# Designing a nanobody against UbiX

The target is the flavin prenyltransferase UbiX from Bacillota.

Target sequence: MKKRLIVGVSGASGAPLALKLLKELKKVADVESHLVITHGGELTIEEECGMSLNQFCSYADVCYNNNNIGATLASGTYKTLGMVVCPCSMKTVAGIAHGYSDNLLLRAADVALKEQRKLVLVTRESPLSKIHLDNMAYLAGIPNVFIMPPVISYYSQPKTLADVEQQIVGRILDRFDIDAGLKRWNPHG

Starting nanobody, numbered sequentially along the chain: QVQLQESGGGLVQAGGSLRLSCAASGSLSIFGVVGWYRQAPGKQRELVAVIIDIYIDYADSVKGRFTISRDNAKNTVYLQMDSLRPEDTAVYYCNAKRRGLNRPEYWGQGTQVTVSS

Modelled complex:
Amino acid sequence: MKKRLIVGVSGASGAPLALKLLKELKKVADVESHLVITHGGELTIEEECGMSLNQFCSYADVCYNNNNIGATLASGTYKTLGMVVCPCSMKTVAGIAHGYSDNLLLRAADVALKEQRKLVLVTRESPLSKIHLDNMAYLAGIPNVFIMPPVISYYSQPKTLADVEQQIVGRILDRFDIDAGLKRWNPHG
Amino acid sequence: QVQLQESGGGLVQAGGSLRLSCAASGSLSIFGVVGWYRQAPGKQRELVAVIIDIYIDYADSVKGRFTISRDNAKNTVYLQMDSLRPEDTAVYYCNAKRRGLNRPEYWGQGTQVTVSS
Repeated sequence: MKKRLIVGVSGASGAPLALKLLKELKKVADVESHLVITHGGELTIEEECGMSLNQFCSYADVCYNNNNIGATLASGTYKTLGMVVCPCSMKTVAGIAHGYSDNLLLRAADVALKEQRKLVLVTRESPLSKIHLDNMAYLAGIPNVFIMPPVISYYSQPKTLADVEQQIVGRILDRFDIDAGLKRWNPHG
Repeated sequence: QVQLQESGGGLVQAGGSLRLSCAASGSLSIFGVVGWYRQAPGKQRELVAVIIDIYIDYADSVKGRFTISRDNAKNTVYLQMDSLRPEDTAVYYCNAKRRGLNRPEYWGQGTQVTVSS
């Protein structure tokens, strides 16, 4: 009776965050990762992680073709914990906000919205335009949608890029109540 | 209710060009997504080109040959089709979507494009 988490990867800087997330999910025995990658996401994975798409997909339990709109993830009866898009490009934000769902990643996000499941968008862009902000504001107004840019927090005094990545991935996992044994920043209780 | 009407289809020789127009009966500016789809005999309707906000996507089969544009002042969406091939033969449909509960969506009636070799 494994719980399913959909992991989407789109074409924004931050593919190493998705890799870290998949590695941490592998450690959780009762959670199964279901991976969908856009073409833009494939390019950033190769560039930033220095690995082939096949190598990256091996960190997921199930990997889907983004062009397969008929996959099980497109059905509301296929139960999941919800979806995280990490990283989430502003193009993907726009597609979700405007109901454009003509690939599997976008269809799965639309299903999460319709089924009122958690949808976490790890939005990466700087600077942000008014168009970007308007789309994110629209989505933030929908119940169970979390706009979670990968913002650095210095309160935990991170010393390495890995410390920052752990902090961000831990926050993502917390949205789904997934305990991967990561250290938590908790100096204030 | 906004209605969409395509025009500009017809018979053209391979290698030729056509420009499709999709006229909206009301303001086009309320639509965040506008696009063109096509359906060849015996096949499912497929995406050709779409504008999502400021972003444009094309089907791989038409990339570099087709250009989508919109003119909100004229309430019209265009599809410029260059270097046409017989496999581009289909009924072409205009589509538009807006935000809202149930994400309202509108389709045109279609216009036939036939590319002869």

Every structure and binding effect we discuss comes from computation, with no experimental measurement behind it.

## Around the target's H98 and Y100

We begin with R99K in the binder's CDR3, where the arginine hydrogen-bonds to the target's H98 and N135 and rests against H98 and Y138. The mutation is predicted to be deleterious, so the starting design remains the parent, our best design so far. Lysine touches only H98, without the hydrogen bonds. It keeps the charge, but probably cannot stand in for arginine's broad, flat guanidinium group.

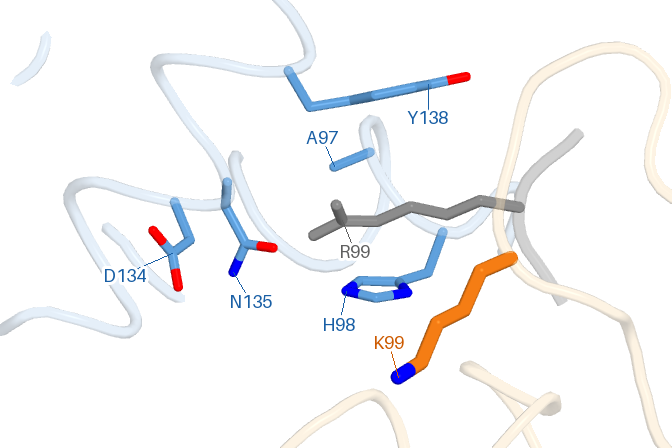
R99K near the target's H98, N135 and Y138, with the old side chain in gray, the new one in orange and target residues in blue. In every panel, a dashed line is a polar contact in that particular model; the description keeps to bonds found in a majority of the models.

Over in CDR2, take D53L. This aspartate lies against the target's H98 and hydrogen-bonds to both H98 and N135. The mutant scores below the parent. Leucine still meets H98 but cannot form those bonds, and the binder's R99 loses its own bond to H98. We can infer that this spot favors a polar partner.

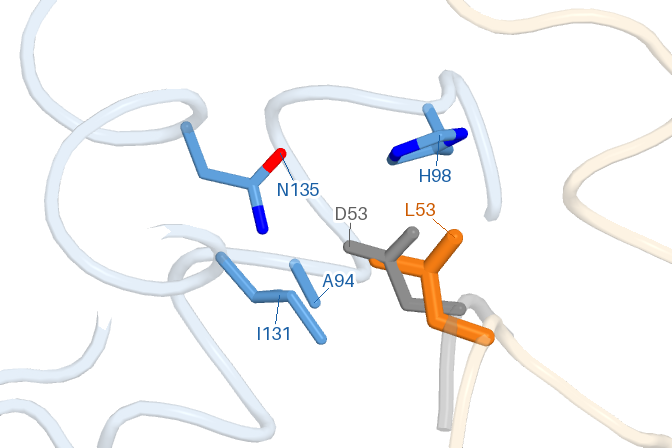
D53L beside the target's A94, H98, I131 and N135.

Next comes V50I, at a CDR2 valine that sits against the target's Y100. The prediction is that it is deleterious. Isoleucine meets the same tyrosine, so the contacts do not explain the loss; perhaps there is little room for an extra carbon.

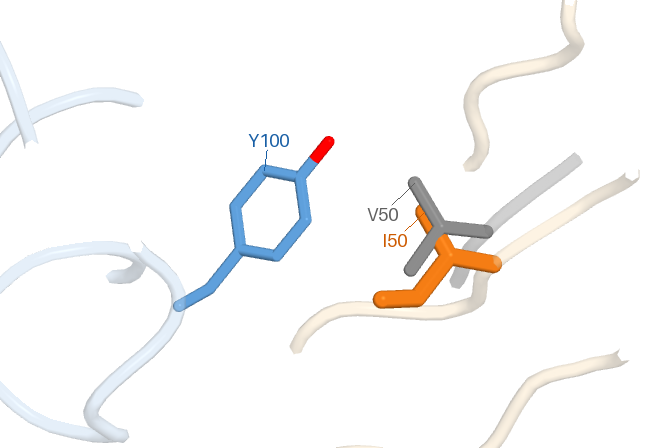
V50I next to the target's Y100.

Now R99W puts a large aromatic ring in place of the arginine that reaches the target's H98, N135 and Y138. This mutant scores far below the parent, and it cannot be placed on the target with confidence. The rigid indole is presumably a poor substitute for a flexible chain with a polar tip.

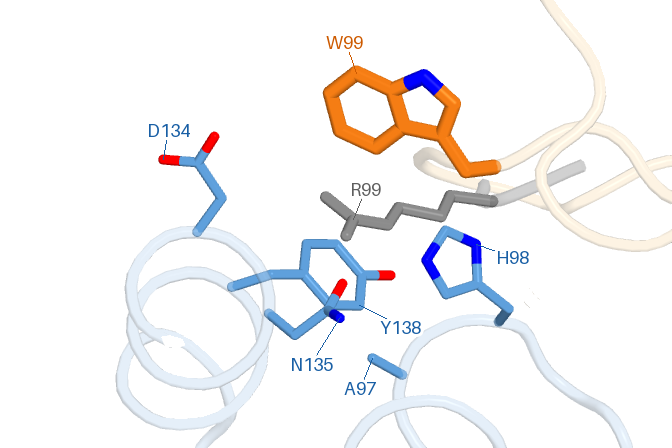
R99W with the target's H98, N135 and Y138.

What about R99L, a smaller hydrophobic replacement for that same hydrogen-bonding arginine? It is predicted to be strongly deleterious, again with no reliable binding pose. Lysine is the least costly of these substitutions, which suggests that length and positive charge both help, with arginine's head group adding something more.

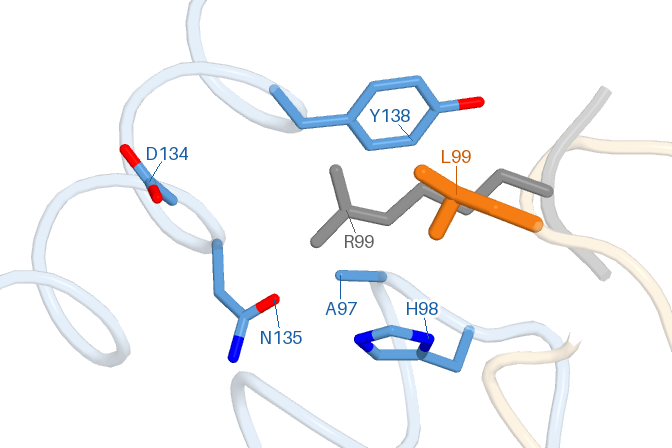
R99L alongside the target's H98, N135 and Y138.

In CDR1, G32E adds an acidic side chain to a glycine that only grazes the target's H98. The result falls far below the parent, and the modelled complex becomes uncertain. Glycine may matter here because it takes up so little space, or because it permits a backbone shape that other residues resist.

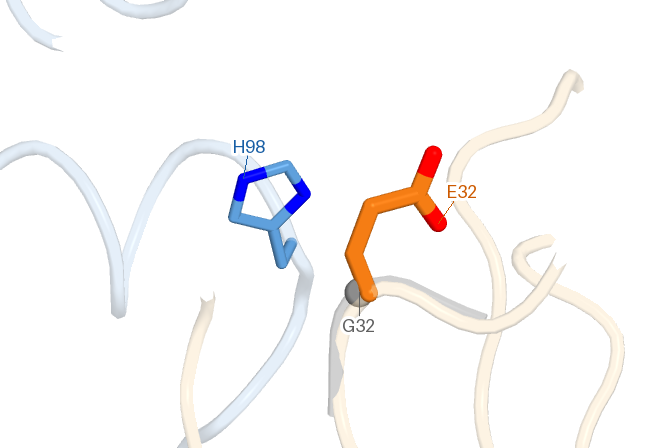
G32E near the target's H98.

## CDR3 and the loops beside it

L101I moves the branch point of a CDR3 side chain that has no consistent contact with the target. This mutation is predicted to be beneficial, and the mutant becomes the parent. I101 settles against the target's A97 and Y138, and its backbone hydrogen-bonds to Y138. The backbone of the binder's G100 also gains a bond to the target's H98. In exchange, the binder's V33 and D53 stop leaning on H98, and R99 loses its bond to it. Branching close to the backbone probably steers the loop into a better position.

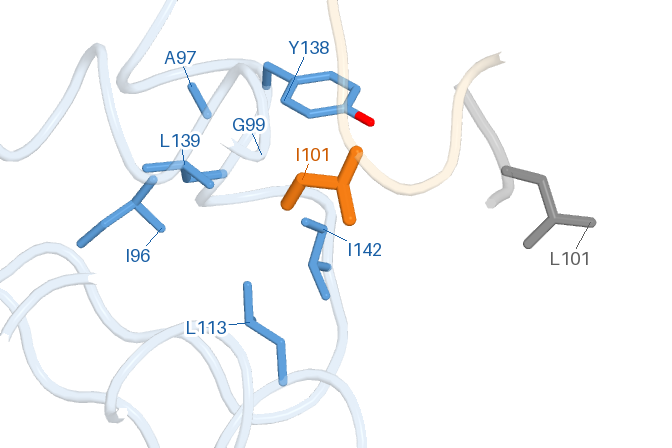
L101I near the target's A97, Y138 and I142, with the old binder laid onto the new pose.

Now consider D53S+G100N. The aspartate bonds to the target's H98 and N135 and, in this parent, touches A94 and I131; the glycine bonds to H98 through its backbone. Together the mutations score far below the parent. The pose shifts, S53 only brushes its old neighbors, N100 skims the target's Y138, and the binder's I101 loses its hold on A97 and Y138. Serine may be too short to replace aspartate, but we cannot divide the blame.

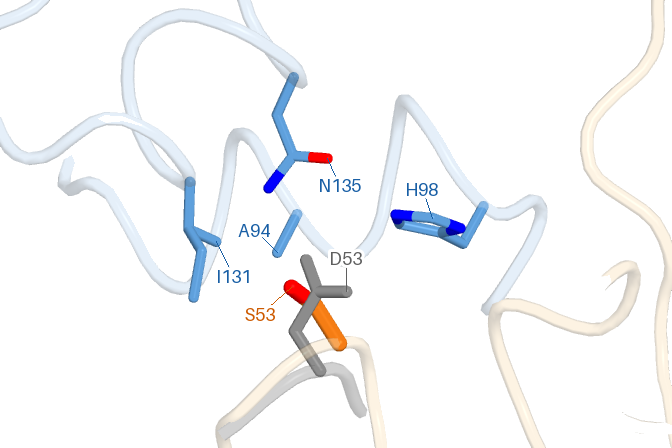
D53S, from D53S+G100N, with the target's A94, H98, I131 and N135.

K97L+R99H changes two basic residues in CDR3. The lysine hydrogen-bonds to the backbone of the target's G99, while the arginine now simply lies against H98. The pair is predicted to be strongly deleterious. Both new side chains make only glancing contact, and the binder's D53 and G100 lose their bonds to H98. Its I101 also leaves the target's A97, though D53 and I54 gain some packing. The long, charged side chains may help organize this region, but either mutation could be responsible.

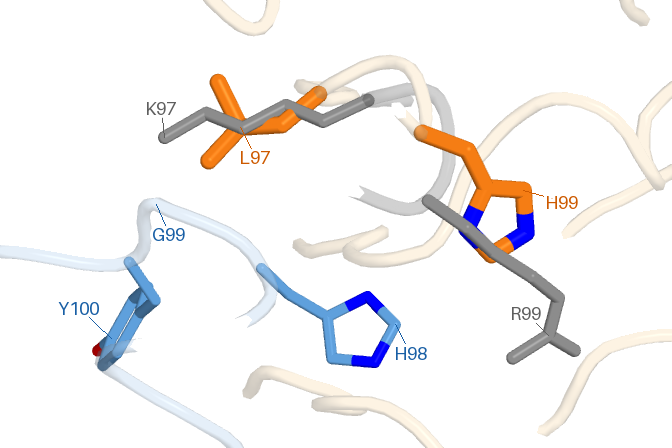
K97L+R99H beside the target's H98, G99 and Y100.

Back in CDR2, we have I52M+Y55D. The isoleucine touches the target's A94 and Y100; the tyrosine covers M90, K91 and A94 and hydrogen-bonds to H132. This mutant lands far below the parent, with no trustworthy pose. Trading a broad ring for a short acid plausibly strips away packing, although the more flexible methionine could also contribute.

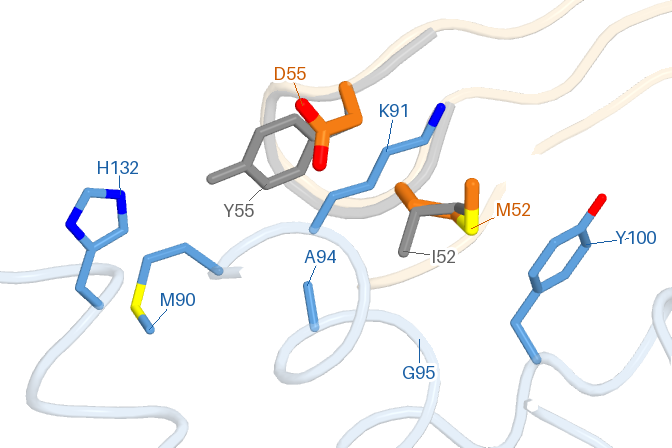
I52M+Y55D laid onto the parent's pose, with the target's M90, K91, A94, Y100 and H132.

G32I returns us to the CDR1 glycine at the edge of the target's H98, this time with a hydrophobic side chain. It is predicted to be strongly deleterious, and no dependable complex emerges. Since glutamate and isoleucine fare alike, the likely problem is space or backbone geometry more than charge.

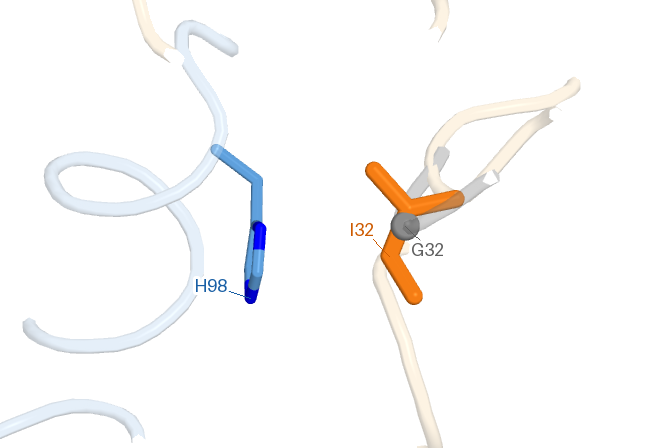
G32I close to the target's H98.

With G100Y, we add a ring to the CDR3 glycine whose backbone bonds to the target's H98. The mutant scores above the parent and takes its place, carrying L101I along. The backbone bond survives, and the new tyrosine lies against the target's H98 and Y138. The binder's D53 regains packing with H98, while I101 gives up its packing with A97. The gain probably comes from an aromatic ring covering surface that glycine leaves bare.

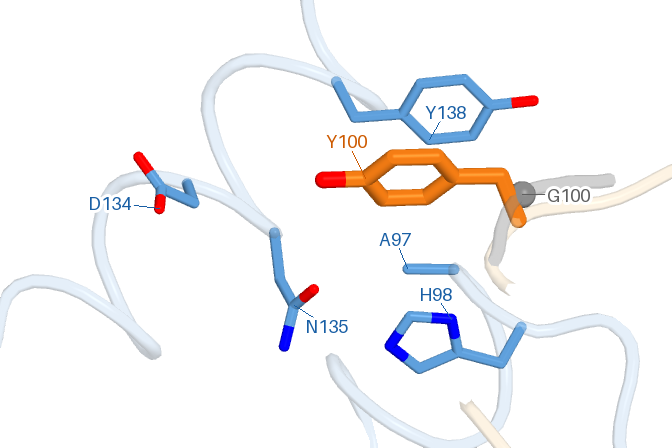
G100Y with the target's A97, H98 and Y138.

## The H98 region and the M90–A94 patch

We revisit R99L in this new parent, where the arginine's only contact is to lean on the target's H98. The prediction is strongly deleterious. Leucine hardly reaches H98, and the binder's D53 loses both its bond to H98 and its contact with I131. New contacts from the binder's I54 to the target's I131, and from I101 to G99, do not compensate. Arginine may therefore help indirectly, perhaps by holding the oppositely charged D53 in position.

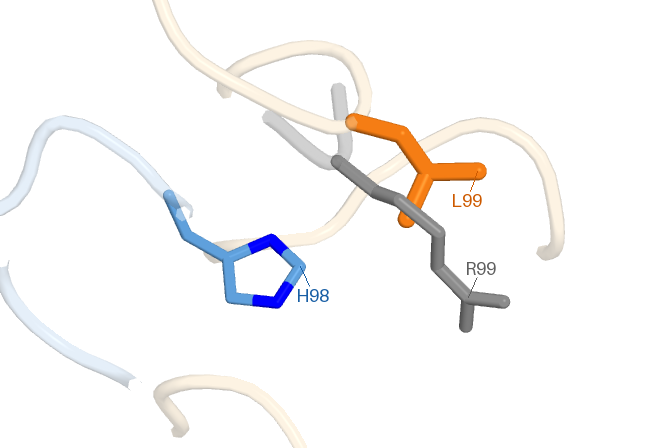
R99L next to the target's H98.

Y55D+D57Q alters the CDR2 tyrosine that spans the target's M90, K91 and A94 and bonds to H132, together with the aspartate that forms a salt bridge to K91. The combination scores far below the parent, and its placement on the target is unresolved. An acid at position 55 apparently cannot make up for losing both the ring and the original charge pair. Y55D has now appeared in two poorly scoring mutants, but never alone.

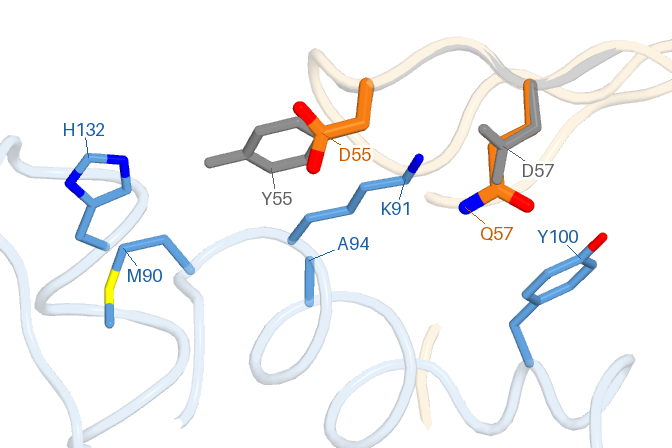
Y55D+D57Q laid onto the parent's pose, with the target's M90, K91, A94 and H132.

D53R reverses the charge of the aspartate that sits among the target's A94, H98 and I131 and bonds to H98 and N135. It is predicted to be strongly deleterious, leaving no credible pose. Arginine is much longer and mainly donates hydrogen bonds. Taken with leucine and serine, it suggests that the site favors a compact acceptor with aspartate's reach.

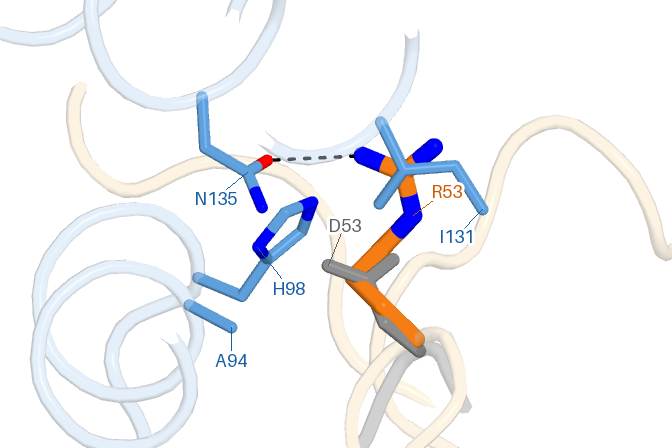
D53R among the target's A94, H98, I131 and N135.

## CDR1 and the aromatic contacts

V33I+R103G enlarges a CDR1 valine that touches the target's Y100 and removes a CDR3 arginine side chain. In the starting design that arginine reaches the target's I96, G99 and D110, but in this parent it has no lasting contact. The pair is predicted to be beneficial, and both mutations pass into the new parent. I33 now rests against the target's H98, G103 makes no regular contact, and the binder's K97 gains a hydrogen bond to the backbone of H98. Better packing at position 33 or a freer CDR3 could explain the gain; neither mutation is tested alone.

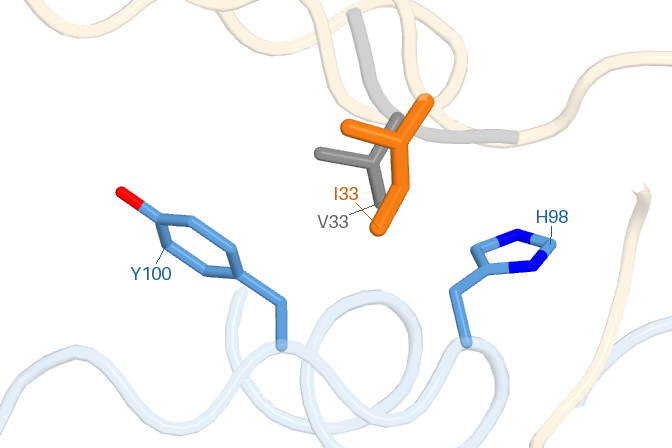
V33I, from V33I+R103G, beside the target's H98 and Y100.

Y55H+Y100L replaces two of the binder's tyrosines. Y55 contacts the target's M90, K91, A94 and H132, and the binder's Y100 now lies across A97, H98 and Y138. The mutant scores far below the parent and yields no convincing complex. Both replacements are smaller, so lost coverage is a reasonable guess, though we cannot say which site matters more.

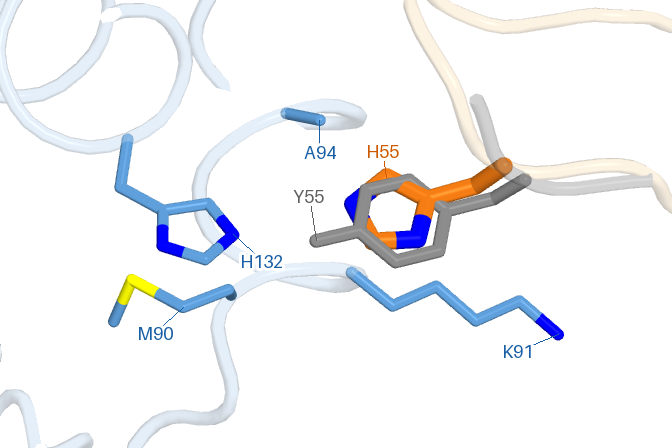
Y55H, from Y55H+Y100L, with the target's M90, K91, A94 and H132.

Y100V changes just the binder's CDR3 tyrosine, the ring against the target's A97, H98 and Y138. This is predicted to be strongly deleterious, and the pose is again uncertain. Valine probably cannot cover the same surface. Because glycine supports a pose in earlier parents, lost area may not be the whole story: valine's branching could also disturb the loop.

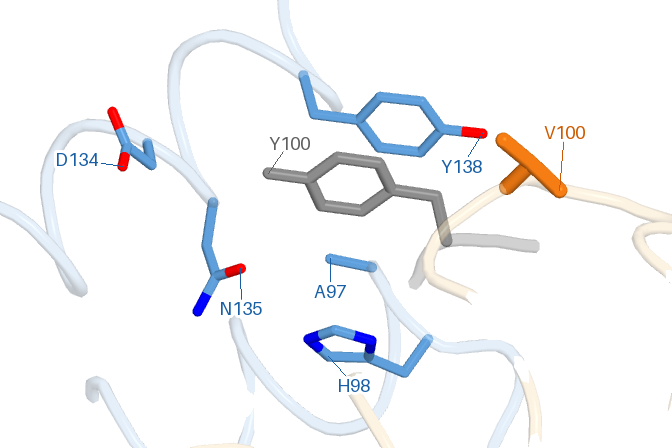
Y100V near the target's A97, H98 and Y138.

## What this surface asks of a binder

The best design overall carries V33I+G100Y+L101I+R103G. It scores far above the starting nanobody, and its interface is predicted with confidence.

Final sequence: QVQLQESGGGLVQAGGSLRLSCAASGSLSIFGIVGWYRQAPGKQRELVAVIIDIYIDYADSVKGRFTISRDNAKNTVYLQMDSLRPEDTAVYYCNAKRRYINGPEYWGQGTQVTVSS

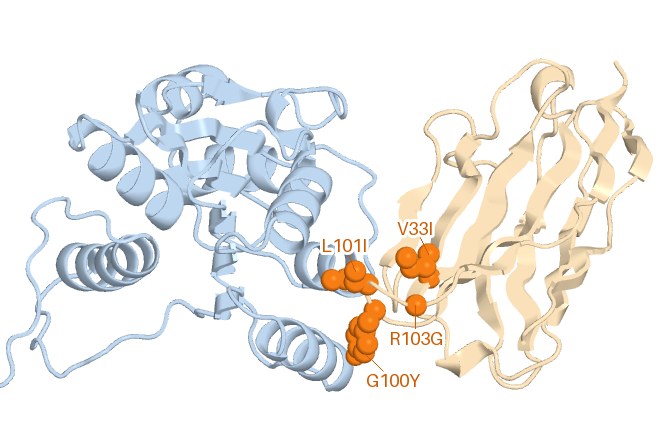
The final complex, with the target in pale blue, the binder in pale orange and side chains that differ from the start as orange spheres.

The predictions favor a binder that surrounds the target's H98. A short acid at binder position 53 bonds to H98 and N135, I33 leans on the histidine, and K97 bonds to its backbone. Beside them, a tyrosine at binder position 100 covers the target's A97, H98 and Y138, while an isoleucine at 101 touches Y138 and offers backbone hydrogen bonds to A97 and Y138.

In CDR2, the modelled interface uses compact hydrophobic residues, V50 and I52, against the target's Y100. It also keeps Y55 over the target's M90, K91 and A94, bonded to H132, and D57 paired with K91. The evidence for positions 52, 55, 57 and 97 is less direct, since they change only in combination.

Finally, the predictions favor keeping the binder's G32 and R99 even where they show little direct contact, whereas R103 can go, at least alongside V33I. They argue against adding bulk at binder positions 32 or 50, putting a hydrophobic or basic residue at 53, or trading the interface tyrosines for smaller side chains.